Binder design against a bacterial DUF4304 domain-containing protein

The target is a bacterial DUF4304 domain-containing protein, with this sequence: MNNKEHEMAYVSQEMKAKLAPTVKSLLKRYGLKGTLSVDNHRTLCLNISQGEIDFIGNFNATCSQHPRYNEQPFRPARDHINVNTYWAHEHFSGPAAEFLDQAIQALKGPDFFDHSDAQTDYFHTSHYIDINIGRWNKPYVVV

The starting design is a 63-residue minibinder: QPPPHNPSLEDRVIFYRHQVMKSAGAKEFFYYDPNDPKDLREFQKYLRYTYKYIKYKEQKKNQ

The two are predicted to dock like this:
Amino acid sequence: MNNKEHEMAYVSQEMKAKLAPTVKSLLKRYGLKGTLSVDNHRTLCLNISQGEIDFIGNFNATCSQHPRYNEQPFRPARDHINVNTYWAHEHFSGPAAEFLDQAIQALKGPDFFDHSDAQTDYFHTSHYIDINIGRWNKPYVVV
Amino acid sequence: QPPPHNPSLEDRVIFYRHQVMKSAGAKEFFYYDPNDPKDLREFQKYLRYTYKYIKYKEQKKNQ
């Protein structure tokens, strides 16, 4: 409601509550355990702690196959990933990518917009999203 | 379009973090071909956004 075109990014507890059922259904469908949180009133975060998808192995296998000259400065993830939600479809494959694409859409929801312009420092988005597979010092667990 | 009302340091940190994440560098694990003018331009954007992100993050830490 207060995510007007000319206001800063904002995530209310009402918005989180509105989007939570779809996210929870998606987690259950893919056999995952996670929570939603709001960071700095700006970002809706999905934090996944364990589940049936081997996100770490999937990321490492997918990314290690990126071509090319100058060969990869790729460093394998060990036990957690802060997902790049803009390039998840490049960095993950199979069921991991399928889940993440749907999770990204669910976290955005029907009222998402982004009209920002970095060239003019114009900050005009409804909210930010974030997805964490595990956390620093809290390894993701494949079950 | 007019700028948003009074962005905080937190708003700037989050915004520029996301500009870095969107960049072609983040997509390609910071690979670029220095002989391709399009790659060079994208790398310059990455450096500019990274500089702004670090700048505002340090200012926020010092508040």

Every structure here is predicted, and every verdict on binding comes from scoring those predicted interfaces, not from measurement.

The first step, Q19P, scores far below the starting design. The binder's Gln19 sits in the first helix against the target's Ala118, and with proline there the binder has no reliable predicted placement. Proline lacks the backbone NH that a helix needs, so the likely cause is distortion of the helix. The starting design remains the parent, the best design so far and the one on which the next swap is made.

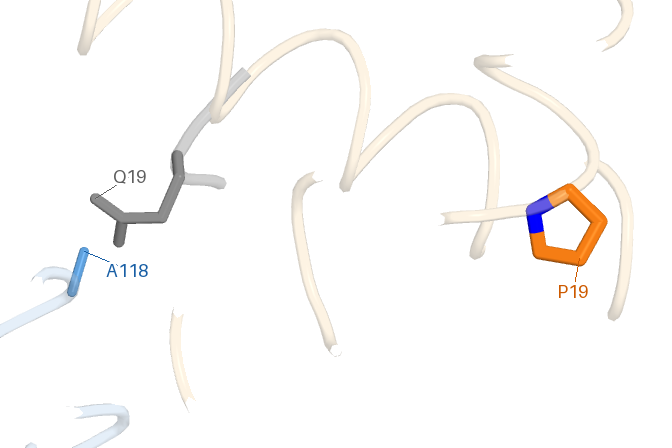
Q19P beside the target's Ala118, overlaid on the parent's pose, with the old side chain gray, the new one orange and target residues blue. These views use one predicted model apiece and draw its polar contacts as dashes; the description keeps to bonds found in a majority of the models.

F15L is strongly disfavored by the calculation. The binder's Phe15, also in the first helix, lies against the target's Ser116, Ala118 and Phe123. Leucine keeps the last two but loses Ser116, and the binder moves, giving up contacts at its Pro4 and Glu10. Hydrophobicity alone seems insufficient here, and the site probably needs the reach and flat face of the ring.

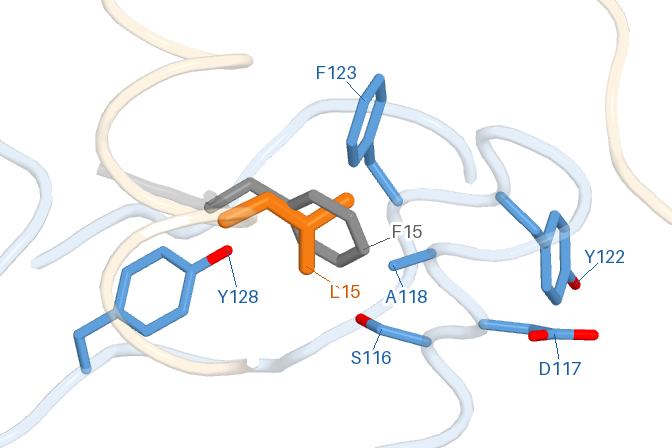
F15L among the target's Ser116, Ala118, Phe123 and Tyr128.

E10T/D11Y/F15M falls far below the parent and yields no dependable complex. Besides replacing the Phe15 ring, it removes the binder's Glu10, which hydrogen-bonds to the target's Asn40, and its Asp11, which touches the target's Met8 and forms a salt bridge with Arg42. Three anchors on the first helix change at once, so the blame cannot be divided.

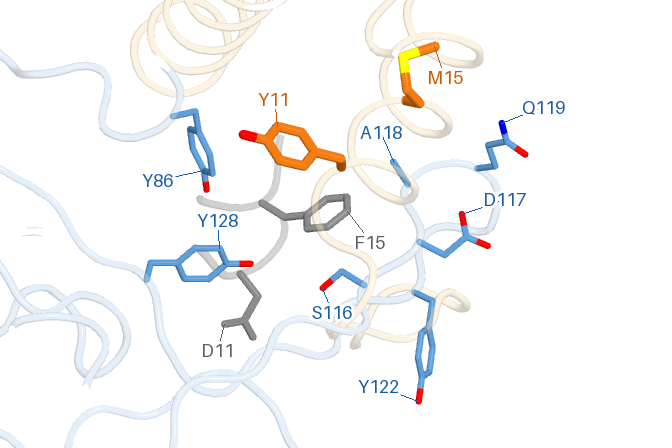
F15M and D11Y overlaid on the parent's pose, with the target's Ser116, Ala118 and Tyr128.

R17Y/S23G/K52L is also heavily disfavored, with no trustworthy placement. In the parent, the binder's Arg17 hydrogen-bonds to the target's Asn82 and pairs with Asp130, its Ser23 has a backbone hydrogen bond with the target's Trp87, and its Lys52, in the second helix, pairs with the target's Asp121. Losing two positive charges that face acidic partners is a plausible cause, and glycine may also loosen the first helix.

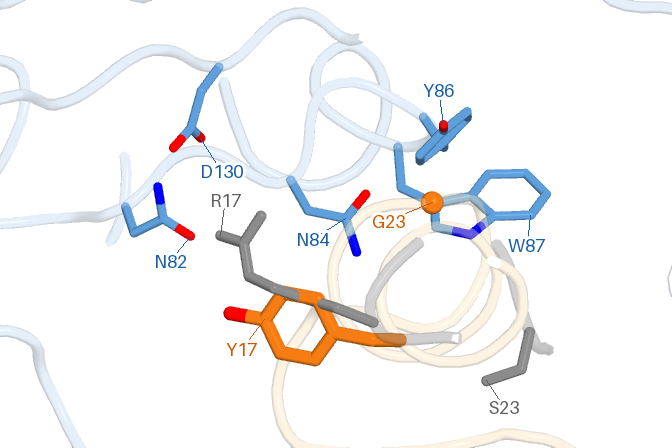
S23G and R17Y overlaid on the parent's pose, near the target's Asn82, Trp87 and Asp130.

P2F/S8A/Y49K scores below the parent. The binder's loop residues Pro2 and Ser8 only graze the target's Tyr122 and Arg42, while its Tyr49, in the second helix, rests against the target's Ala118. None of the replacements holds a lasting contact, and the binder settles differently, with its Pro4 leaving the target's Met8, Tyr122 and Phe123. Tyr49 has the most to lose of the three, but this step does not isolate it.

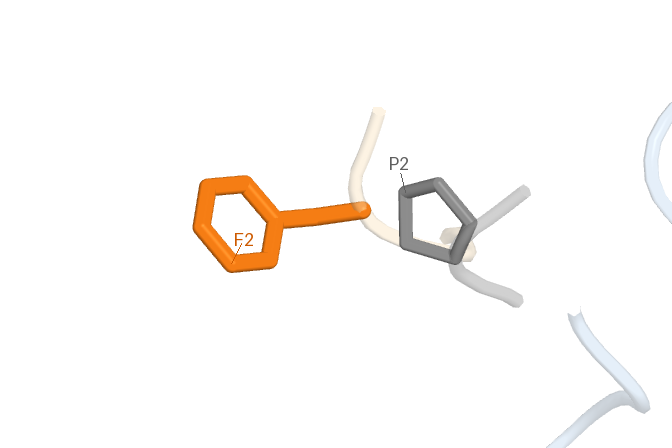
P2F, with the parent overlaid on the variant's pose and no target residue near enough to draw.

The calculation strongly disfavors D11F/Y16P/K22E and cannot place it reliably. The binder's Tyr16 normally hydrogen-bonds to the target's Asp121 and touches Phe123. Its Lys22 lies along the target's Tyr86, makes a backbone hydrogen bond with Trp87 and pairs with Asp114. The swaps remove the charge that faces the target's Arg42, put a proline in mid-helix and set an acid opposite another acid, any of which could be costly.

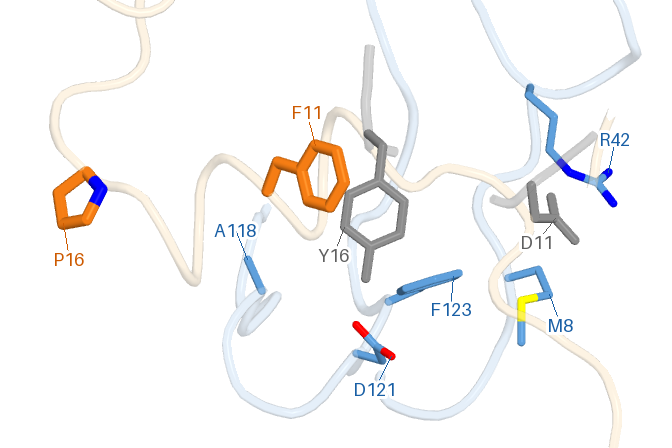
Y16P and D11F overlaid on the parent's pose, with the target's Met8, Arg42, Asp121 and Phe123.

I14P/M21F/Y49S ends up far below the parent, again without a credible complex. The binder's Ile14 sits against the target's Arg42 and Tyr128, and its Met21 lies against the target's Asn84 and Tyr86, with backbone hydrogen bonds to Asn84 and Trp87. Another proline in the first helix is an obvious suspect, though the bulkier residue at 21 and the missing ring at 49 may contribute.

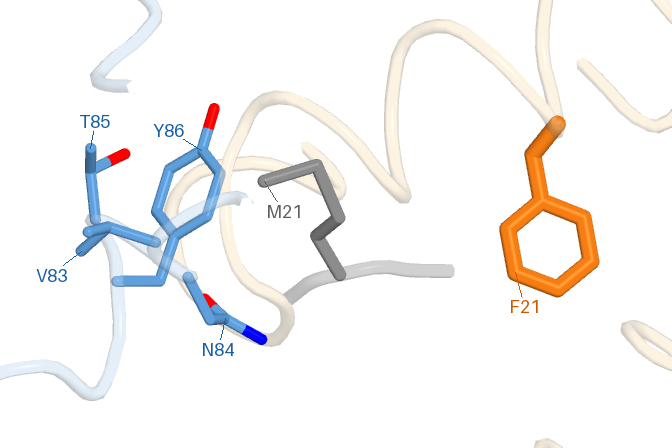
M21F overlaid on the parent's pose, beside the target's Asn84 and Tyr86.

F15L/M21S/Y49H is disfavored by a wide margin and has no convincing placement. F15L is already costly alone, so little can be concluded about the other swaps. Serine at binder position 21 would offer much less surface to the target's Asn84 and Tyr86, and histidine at 49 is a smaller, more polar neighbor for the target's Ala118.

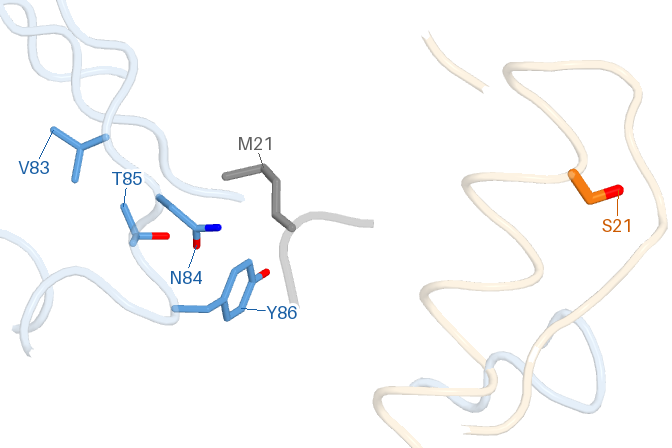
M21S overlaid on the parent's pose, next to the target's Val83 through Tyr86.

N6I/D11N/F15L scores far below the parent. Binder position 6, in the opening loop, makes no consistent contact as either residue. Asn11 still touches the target's Met8 and Arg42, but a neutral hydrogen bond replaces the salt bridge. Leu15 now keeps only the target's Phe123, and as the binder moves, its Pro4 and Arg12 lose that same ring. With F15L present, the cost of neutralizing Asp11 remains unknown.

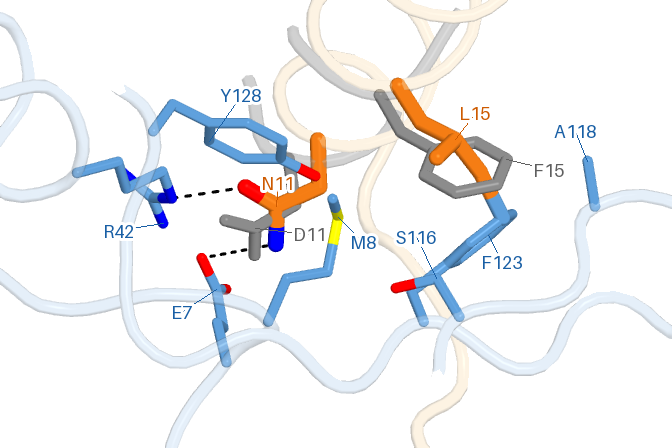
F15L and D11N with the target's Met8, Arg42, Ala118 and Phe123.

R12F is disfavored by the calculation. The binder's Arg12, in the first helix, leans on the target's Phe123, and phenylalanine touches both Phe123 and Asp121. However, the binder repositions, its Phe29 losing the target's Phe74 and His91 and its Tyr49 losing Ala118. A positive side chain may suit the neighborhood of the target's Asp121 better, and the local gain evidently does not offset what changes elsewhere.

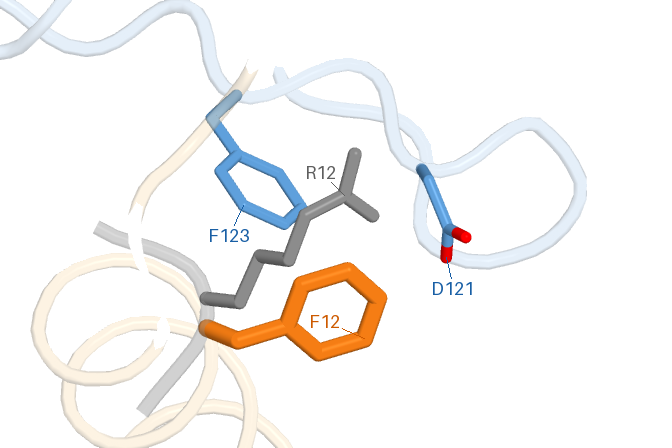
R12F beside the target's Asp121 and Phe123.

E10S/M21I/K22F lands far below the parent, with no dependable placement. Serine is probably too short to reproduce the binder's hydrogen bond to the target's Asn40, isoleucine puts a branched side chain where flexible methionine met the target's Tyr86, and phenylalanine cannot pair with the target's Asp114. Their separate effects are unresolved.

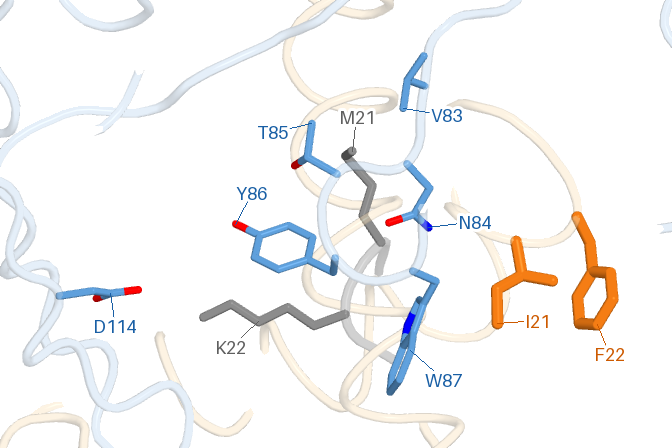
M21I and K22F overlaid on the parent's pose, with the target's Asn84, Tyr86, Trp87 and Asp114.

K27S scores above the parent. The binder's Lys27, in the loop between the helices, touches the target's Trp87 and Glu90 and has a backbone hydrogen bond with His91, but forms no salt bridge. Serine stays against Trp87 and hydrogen-bonds to Glu90. The binder's neighboring Glu28 now makes a backbone hydrogen bond with the target's His91 and touches Cys63, although the binder's Pro4 and Phe29 lose the target's Met8 and Phe74, respectively. A short polar side chain may let this loop settle more comfortably. The swap is kept, and this design becomes the parent.

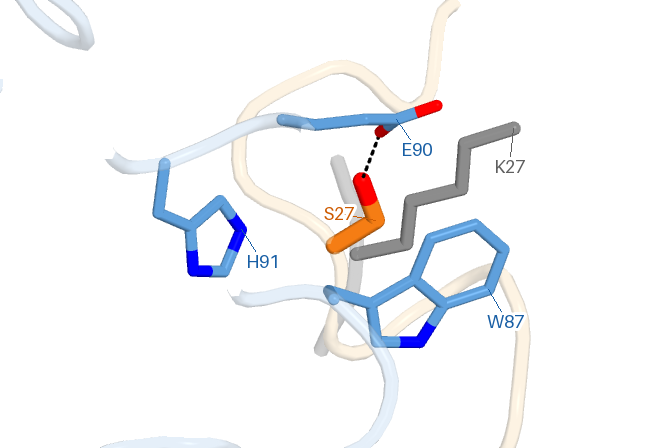
K27S beside the target's Trp87, Glu90 and His91.

Q19E/A26K/F30Y is favored over that new parent. The binder's Glu19 touches the target's Ala118 as glutamine did. In the connecting loop, Ala26 only brushed the target's Asn84, Trp87 and His91, and Lys26 has no persistent partner. The clearest change is at binder position 30, where phenylalanine had no regular contact. Tyr30 lies against the target's Asn70 and Gln72 and makes a main-chain hydrogen bond with Tyr69.

The binder's Phe29 also gains the target's Phe59 and a backbone hydrogen bond with Arg68, and its Tyr31 gains the target's His66, while binder residues 21, 23 and 27 lose contacts with the target's Trp87. Better seating of the loop is a reasonable explanation, with tyrosine suiting the polar surroundings, but no swap is tested alone. All three are carried forward with K27S as the new parent.

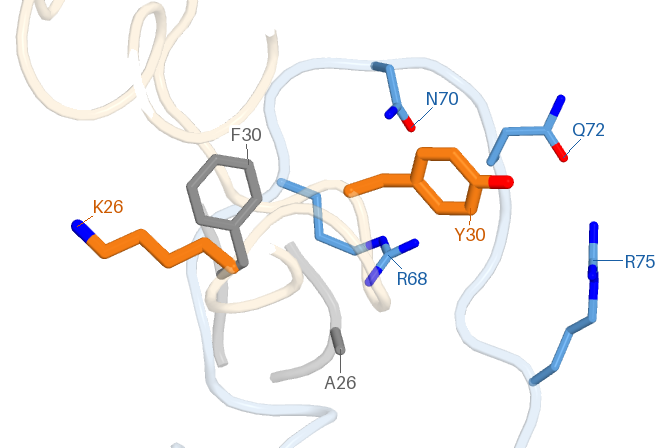
F30Y and A26K, with the parent overlaid on the variant's pose, near the target's Arg68, Asn70, Gln72 and Arg75.

P4S/R12Y/M21Q scores far below this parent. The binder's Pro4 rests on the target's His6, Met8 and Tyr122, and serine holds none of them. Tyr12 keeps the target's Phe123, while Gln21 retains methionine's contacts and adds hydrogen bonds with the target's Asn82 and Trp87. The binder nonetheless moves, its Tyr16 leaving the target's Phe123 and its Phe29 leaving Phe59 and Arg68. Even with new salt bridges to the target's Arg75, the added polar contacts do not appear to compensate.

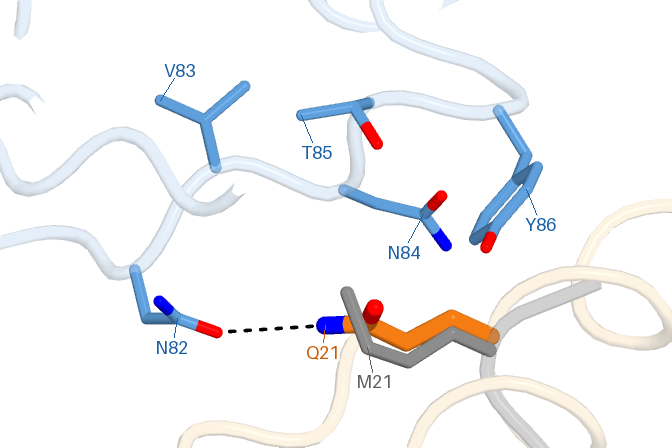
M21Q beside the target's Asn82, Asn84 and Tyr86.

R17A is strongly disfavored by the calculation. Alanine reaches neither the target's Asn82 nor Asp130, so the hydrogen bond and the salt bridge both vanish, and the binder's Phe29 and Tyr30 lose some loop contacts too. As a single swap, this is good evidence that the long, positive side chain matters to predicted binding, and it fits the earlier result with tyrosine here.

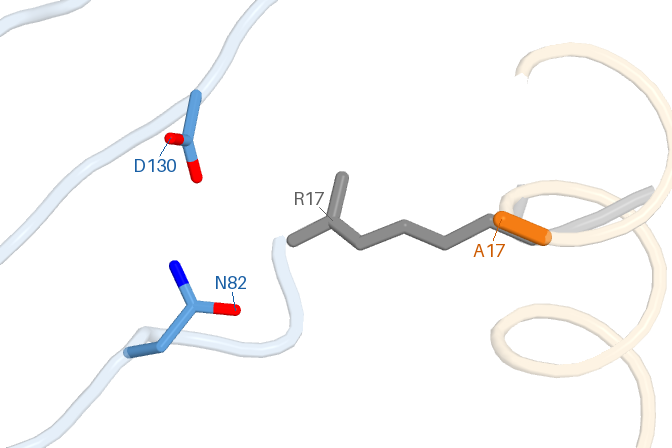
R17A with the target's Asn82 and Asp130.

K22Y scores below the parent. Tyrosine preserves the binder's contact with the target's Tyr86 and the backbone hydrogen bond with Trp87, but forfeits the salt bridge to Asp114. The binder's Lys26 picks up the target's Glu90 and His91, while its Phe29 loses Phe59 and Arg68. The charge is probably what counts, consistent with the poor showing of the combinations carrying glutamate or phenylalanine here.

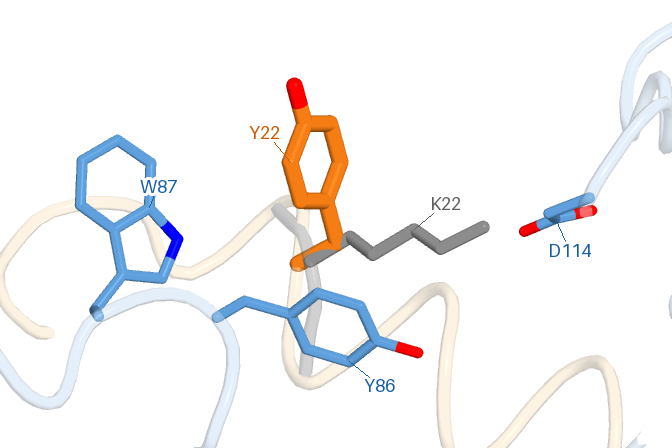
K22Y beside the target's Tyr86, Trp87 and Asp114.

F15G/R17A/M21F is heavily disfavored. The binder's Gly15 only skims the target's Phe123 and Tyr128, Ala17 again has no partner, and the binder sits differently. Phe21 keeps methionine's contacts with the target's Asn84 and Tyr86, so a ring can be accommodated there in this model. R17A alone brings a large drop, which leaves the effect of the other swaps uncertain.

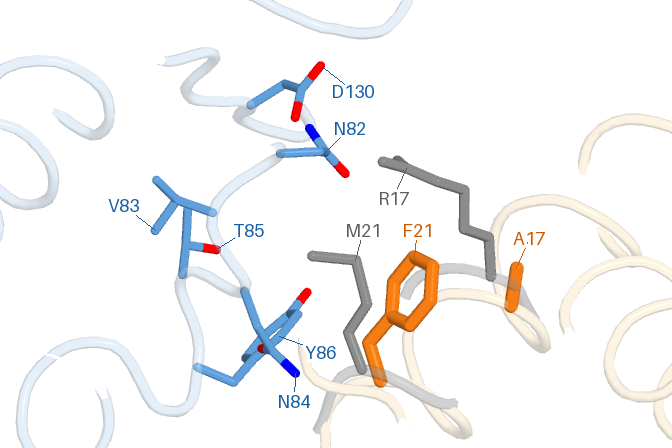
M21F and R17A with the target's Asn82, Asn84, Tyr86 and Asp130.

Y49L scores far below the parent. Leucine fails to hold tyrosine's contact with the target's Ala118, and the binder rearranges, its Pro4 losing the target's Tyr122 and its Phe29 losing Phe59 and Arg68. One small contact hardly explains so large a drop. Tyr49 may also brace the binder's helices, which would fit the results for combinations with lysine, serine or histidine here.

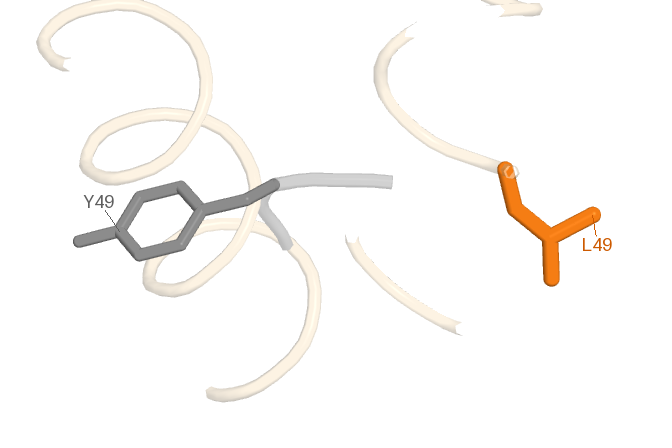
Y49L, with the parent overlaid on the variant's pose and no target residue within drawing range.

Y16E is strongly disfavored, and no reliable complex is predicted. The swap removes the binder's ring from the target's Phe123 and replaces a hydrogen-bond donor to the target's Asp121 with a negative charge. Lost packing and repulsion probably act together.

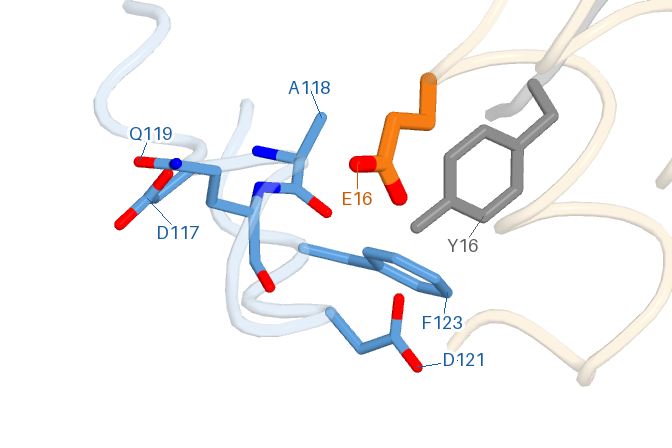
Y16E overlaid on the parent's pose, near the target's Ala118, Asp121 and Phe123.

The best design overall carries Q19E/A26K/K27S/F30Y, scores far above the starting design and has a confidently predicted interface. Its sequence is: QPPPHNPSLEDRVIFYRHEVMKSAGKSEFYYYDPNDPKDLREFQKYLRYTYKYIKYKEQKKNQ

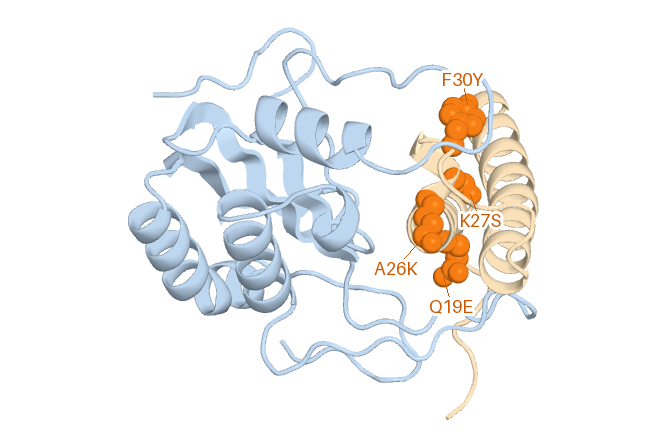
The whole final complex, with the target pale blue, the binder pale orange and the side chains that differ from the start as orange spheres.

The predictions favor an unbroken first helix that presents aromatic rings and well-placed charges. Single swaps support the binder's Phe15 against the target's Ser116, Ala118 and Phe123, its Tyr16 against Asp121 and Phe123, its Arg17 against Asn82 and Asp130, and its Lys22 against Asp114. They also support keeping the binder's Arg12 and, in the second helix, Tyr49. The binder's Pro4, Glu10, Asp11, Ile14, Met21 and Lys52 make consistent contacts but were changed only in combinations, and its His18, which meets the target's Tyr86 and Tyr128, is untested.

The predicted gains come with changes in the binder's connecting loop. Serine is favored over lysine at 27, and the best design sets its Phe29 against the target's Phe59, Phe74 and His91 and its Tyr30 along the target's Tyr69, Asn70 and Gln72, although the credit for Tyr30 is shared with two other swaps. The calculations argue against proline within the first helix, leucine in place of the rings at 15 and 49, removal of the positive charges at 17 and 22, and an acid at 16 facing the target's Asp121.